# Nanobody substitutions against an anti-sigma factor antagonist

The target was an anti-sigma factor antagonist from *Actinacidiphila alni*, or possibly one domain of it. Its site was a largely helical surface of hydrophobic and polar residues.

Target sequence: MSDHTLTVSSQPHALGATVIGVRGELDQHTAPQLHDALADAPFTPGGRVILDLAALHYCDSTGITALIAAYQLADRSGARLTLAGPREDLMRLFSVLGIDQLFVVQPTVEEAVASEGHH

Starting nanobody: QVQLVESGGGSVQAGGSLRLSCAASGSGFSIILMGWYRQAPGKQRELVAAITGDGISLYADFVKGRFTISRDNAKNTVYLQMNSLKPEDTAVYYCKAVVTYDDDPEPLYKYWGQGTQVTVSS

Predicted starting complex, target first:
């Protein structure tokens, strides 16, 4: 039976957003795949990057650090980062760390794309 | 088992600077994240800045480049350099650490310092 892997995909979406799908388990073993995808993503002034976390079923402290790295990249570059569909247990981990206020969160990719007030 | 010791608070005129420090003591743990939160009277405690164990820094929007968080790994100590202070920065500043223990690394444990007062007068 297939087990603890991560699949990271990147697709352009409507209105110039880039959607990075993160599926499976994010931990010390798999975090490099997310880092590689983030390095290739358009973190540029005015760029829009959406992390689709709906299929992220496991995330430990190493995985959280990778998500924090995505936030820092967006912040330093002037890009917009939105998290789409994080599960309740992931949001609870953000709350324990006290960083939940840093992330823009939407329930779905489509809502993340639509939430831009001037697209 | 982890204890946080804060220092560096005090009173300063608007436009001035202060440097806070927070040292984490104890053994058998790894720092996931350390940082600073502040609470003004009648308000909720809010994140100011944090830094991960591997050096990734985070800042609240209201900091606007005025504050810098840094870490001395050898001492398990974080520093908050606060420049261009404004009266609205007046608050108690709390150090927070989130750790995992080497012998049971799945749970996260959070610890707070006792807080240090920062007062900025106009």

All structures and binding outcomes here were computed predictions, and none was measured experimentally. Residues are numbered sequentially along each chain, not by an antibody scheme. Each design was compared with the best so far, called the parent.

## CDR1, CDR2 and the helix around target Ile68

The first design combined p.Leu33Ile/p.Thr52Ile/p.Ile56Tyr. Binder Leu33 had grazed target Ile68, Leu97 and Ile99. Binder Thr52 and Ile56 had rested against target Ile68, with Ile56 also reaching target Ala69 and Gln72. The combination was predicted to be severely damaging. No reliable binding pose emerged, so contacts could not explain the loss.

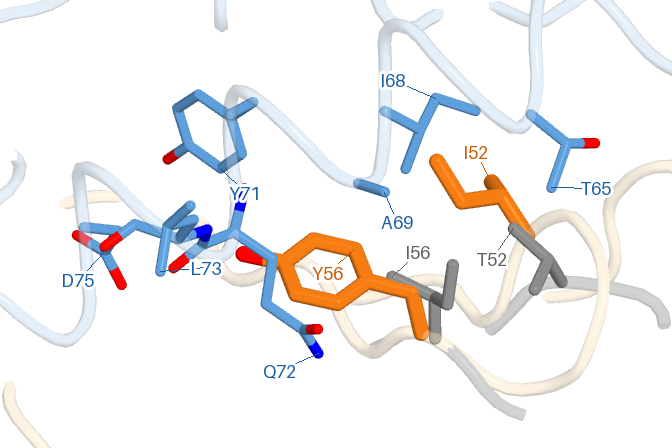
Substitutions p.Thr52Ile/p.Ile56Tyr overlaid on the parent's pose near target Ile68, Ala69 and Gln72, with old side chains gray, new ones orange and target residues blue. Only one of the repeated predictions is pictured each time, with dashes for its possible hydrogen bonds; a bond that most other predictions lack is treated as absent in the text.

In p.Leu33Tyr/p.Leu58Asn, binder Leu33 changed along with Leu58, which had lain against target Ile68, Tyr71 and Leu102. This design came out far behind in the prediction and could not be placed with confidence. A polar amide may have suited that hydrophobic patch poorly, although the tyrosine could also have been responsible.

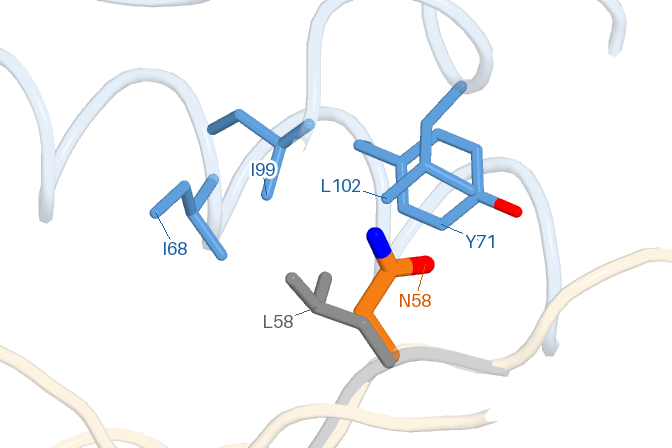
Substitution p.Leu58Asn overlaid on the parent's pose beside target Ile68, Tyr71, Ile99 and Leu102.

The pair p.Ser57Tyr/p.Leu58Glu replaced the same leucine and a serine that had hydrogen-bonded to target Gln72. It was predicted to be highly damaging. The pose was again uncertain, leaving a buried charge or a lost hydrogen bond as possible causes.

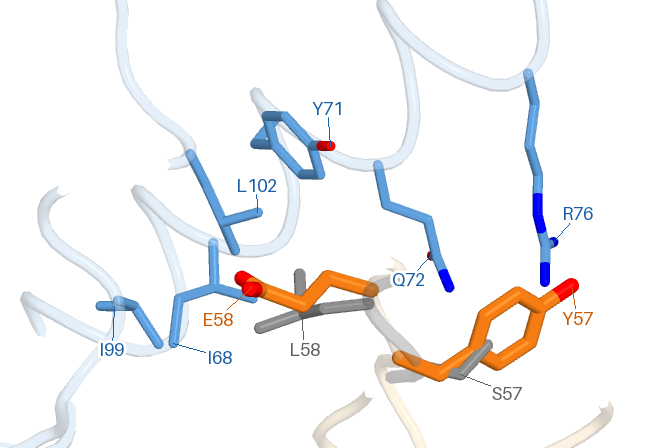
Substitutions p.Ser57Tyr/p.Leu58Glu overlaid on the parent's pose near target Tyr71, Gln72 and Leu102.

## CDR3 and CDR2 across the site

Substitution p.Thr100Glu altered a CDR3 residue with no stable target contact. It came out ahead in the prediction and was carried forward. The glutamate hydrogen-bonded to target Ser61, suggesting that its longer side chain brought an acceptor within reach of the hydroxyl.

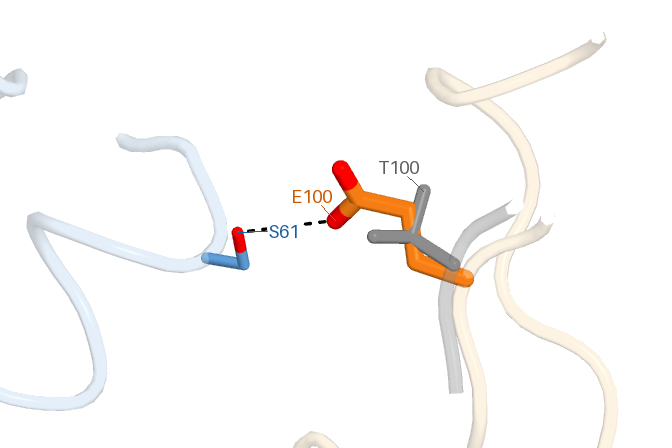
Substitution p.Thr100Glu beside target Ser61.

Next, p.Ile56Leu/p.Leu108Phe exchanged the isoleucine lying on target Ile68, Ala69 and Gln72 and a leucine that had brushed target Leu93 and Val96. The pair was predicted to be damaging. Binder Leu56 added target Thr65 to its contacts, and Phe108 settled against target Ser61 and Leu93, so the decline was not explained by lost packing.

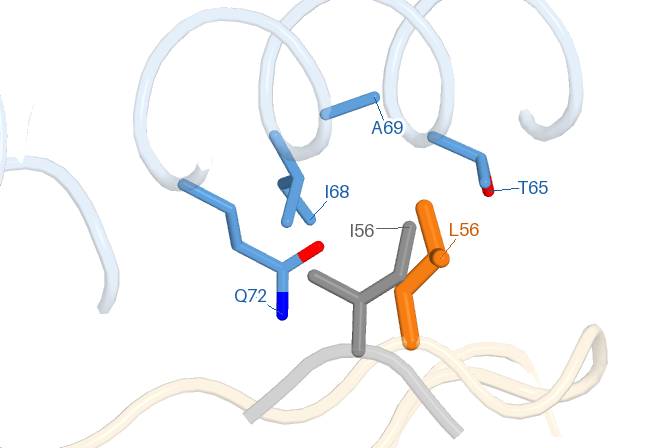
Substitution p.Ile56Leu with target Thr65, Ile68, Ala69 and Gln72.

With p.Glu106Ser, a glutamate in marginal contact with target Tyr58 became small and neutral. This was predicted to be tolerated, without gain, and the parent was kept. The serine made no lasting contact, implying that the original one mattered little.

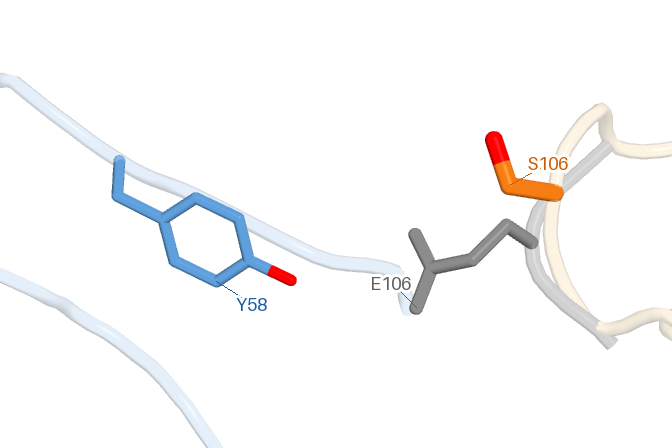
Substitution p.Glu106Ser near target Tyr58.

The following design carried p.Ser57Thr/p.Lys96Tyr/p.Asp102Glu. In the parent, Ser57 had only skimmed target Gln72, Lys96 had hydrogen-bonded to the backbone of target Val96, and Asp102 had lacked a steady partner. The set was predicted to be advantageous and became the parent. Binder Thr57 hydrogen-bonded to target Gln72 and binder Tyr96 to the backbone of target Leu97, while Glu102 remained unengaged. Binder Lys110 took over the bond to the target Val96 backbone. These bonds probably helped, but no single substitution could be credited.

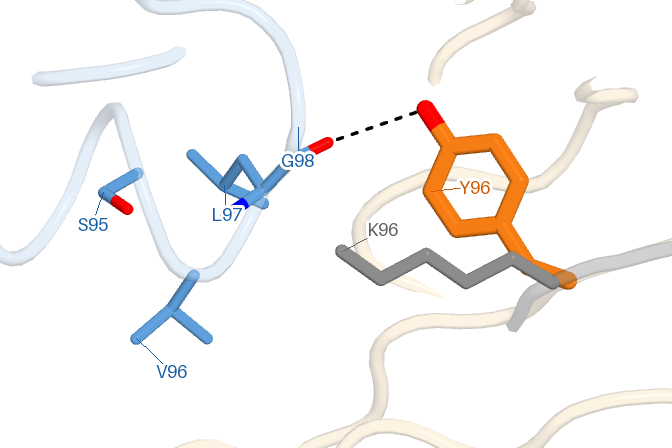
Substitution p.Lys96Tyr beside target Ser95, Val96, Leu97 and Gly98.

## CDR3 around target Val96

Substitution p.Lys110Glu reversed the charge of the lysine that had both bonded to and leaned on target Val96. It came out far behind in the prediction. Only a faint contact with that valine remained, probably because a carboxylate cannot donate a hydrogen bond to a backbone carbonyl.

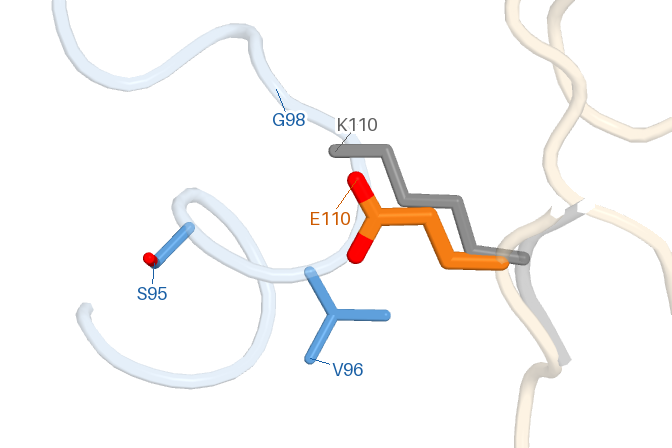
Substitution p.Lys110Glu with target Ser95, Val96 and Gly98.

The leucine replaced in p.Leu108Thr had lightly touched target Leu93, Val96 and Leu97. The change was predicted to be damaging. Threonine grazed only target Val96, suggesting that even loose hydrophobic cover of this patch had been useful.

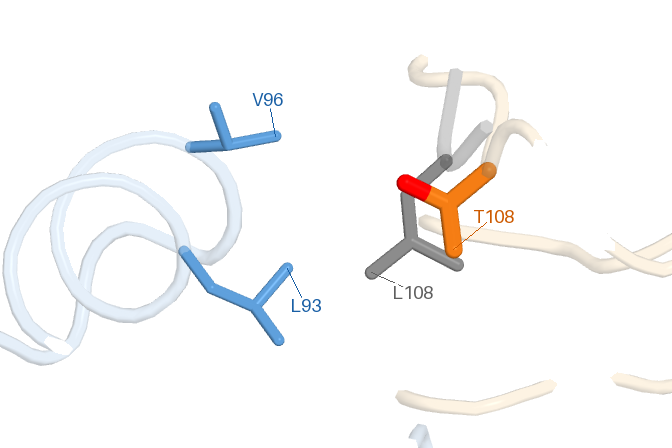
Substitution p.Leu108Thr near target Leu93 and Val96.

Substitution p.Glu106Ser then recurred in the current parent, where the glutamate had no persistent contact. The design came out level in the prediction and was not retained. Serine likewise found no partner, consistent with a position outside the interface.

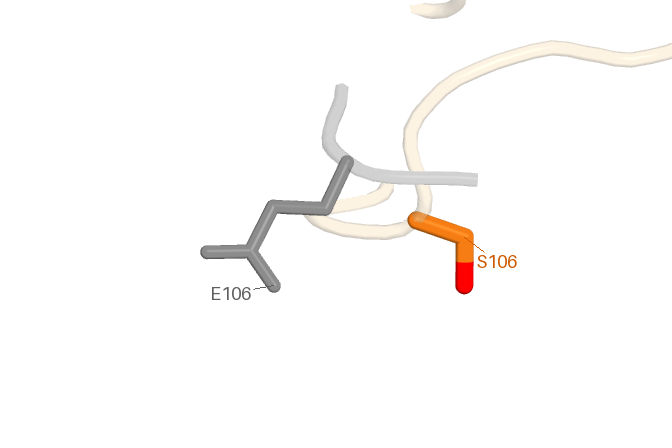
Substitution p.Glu106Ser, with no target residue close enough to draw.

## The CDR2 and CDR3 sides of the interface

In p.Thr52Gly/p.Ile56Trp/p.Tyr59Gln, two residues that had packed against the helix at target Ile68 changed together with a tyrosine that had brushed target Tyr71 and Leu102. The result was predicted to be strongly damaging. Binder Gly52 and Gln59 made no stable contacts, Trp56 met only target Ile68, and Thr57 lost its bond to target Gln72. A flexible glycine and a bulky indole may together have unseated the loop.

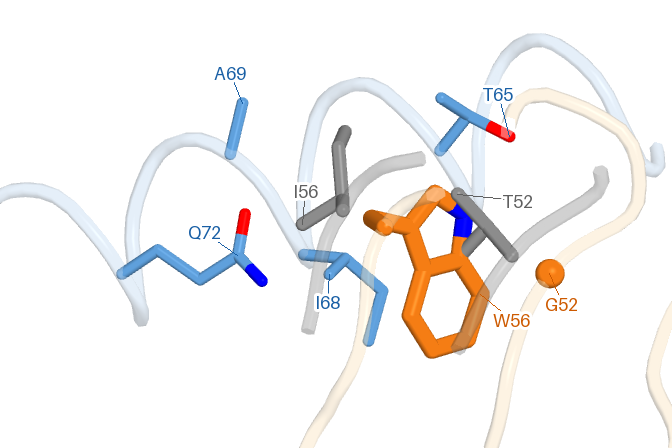
Substitutions p.Thr52Gly/p.Ile56Trp with target Thr65, Ile68, Ala69 and Gln72.

The set p.Ile56Leu/p.Pro107Glu/p.Lys110Glu replaced the helix-facing isoleucine, a proline without steady contacts and the lysine bonded to target Val96. It came out behind in the prediction. Binder Leu56 kept the isoleucine's partners, Glu107 found none, and Glu110 scarcely reached the valine. Binder Tyr96 shifted its backbone bond from target Leu97 to Val96, and binder Leu33 stopped packing against that leucine. The shifted bond may have partly offset the missing lysine.

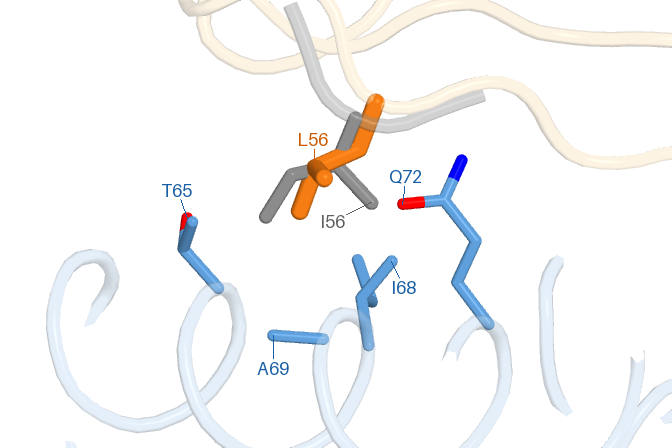
Substitution p.Ile56Leu beside target Ile68, Ala69 and Gln72.

In p.Glu106Ser/p.Lys110Glu, the same lysine changed alongside the unengaged glutamate. This was predicted to be severely damaging. Binder Glu110 still lay against target Val96 but formed no hydrogen bond. Binder Tyr96 lost its bond to target Leu97, and framework Tyr37 and Leu47 lost their packing against target Gly98 and Leu102, respectively. The lysine's removal was the likely cause, since p.Glu106Ser alone had been tolerated.

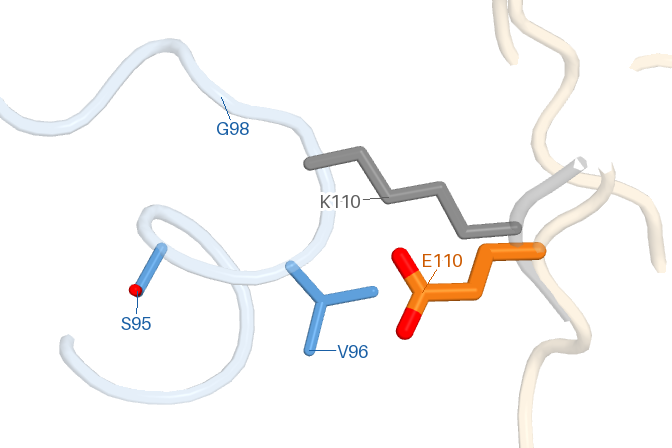
Substitution p.Lys110Glu near target Ser95, Val96 and Gly98.

Another pair, p.Pro107Glu/p.Lys110Glu, put glutamates in place of the noncontacting proline and the backbone-bonded lysine. It came out far behind in the prediction. Binder Glu110 only grazed target Val96, while binder Leu108 replaced Leu33 against target Leu97. That exchange apparently did not compensate for the lost bond.

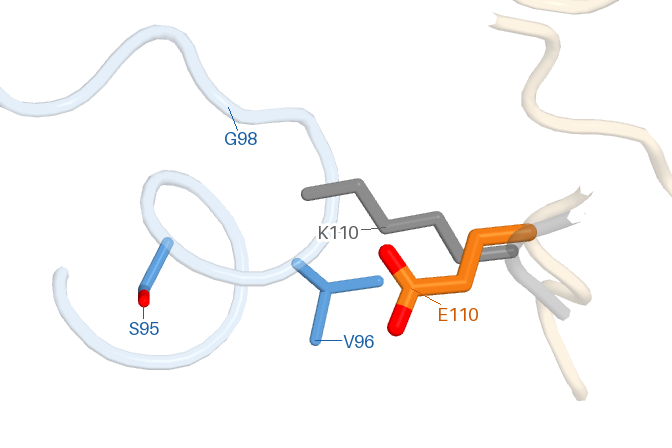
Target Ser95, Val96 and Gly98 around substitution p.Lys110Glu.

In CDR2, p.Asp54Thr/p.Ile56Tyr changed an aspartate that had skimmed target Thr65 and the isoleucine on target Ile68, Ala69 and Gln72. The design came out ahead in the prediction and was adopted. Binder Tyr56 spread across target His35, Thr65, Ala69 and Gln72. Binder Thr52 gained packing against target Thr65, Thr54 stayed peripheral, and Tyr37 lost its packing against target Gly98. The broad ring plausibly covered this surface better, although its effect was not separated from that of removing the charge. Tyrosine had also appeared here in the first design, so its value probably depended on the surrounding sequence.

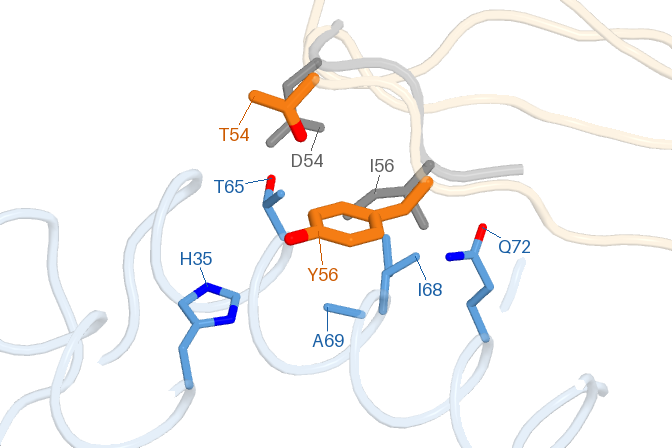
Substitutions p.Asp54Thr/p.Ile56Tyr with target His35, Thr65, Ile68, Ala69 and Gln72.

## The whole interface

The best design carried p.Asp54Thr/p.Ile56Tyr/p.Ser57Thr/p.Lys96Tyr/p.Thr100Glu/p.Asp102Glu. It came out far ahead of the starting nanobody in the prediction, with a confidently modelled interface.

Final sequence: QVQLVESGGGSVQAGGSLRLSCAASGSGFSIILMGWYRQAPGKQRELVAAITGTGYTLYADFVKGRFTISRDNAKNTVYLQMNSLKPEDTAVYYCYAVVEYEDDPEPLYKYWGQGTQVTVSS

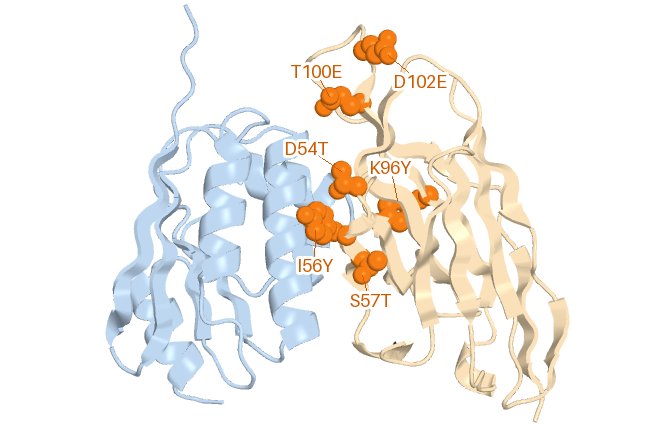
The final complex, with the target pale blue, the binder pale orange and side chains that differ from the start as orange spheres.

The predictions favored hydrophobic packing supported by hydrogen bonds. Binder Leu58 and Leu47 covered the patch around target Leu102, while binder Ile32, Leu33 and Val98 covered target Leu97. Single substitutions supported an acceptor, Glu100, for target Ser61, a donor, Lys110, for the target Val96 backbone, and leucine over threonine at binder position 108. Aromatic Tyr56 and hydrogen-bonding Thr57 and Tyr96 were favored in the binder only as parts of combinations.

The clearest change to avoid was glutamate at binder position 110. Designs that made binder position 58 polar or replaced Thr52 were also disfavored, though each carried other substitutions. Extra contacts alone did not ensure better predicted binding.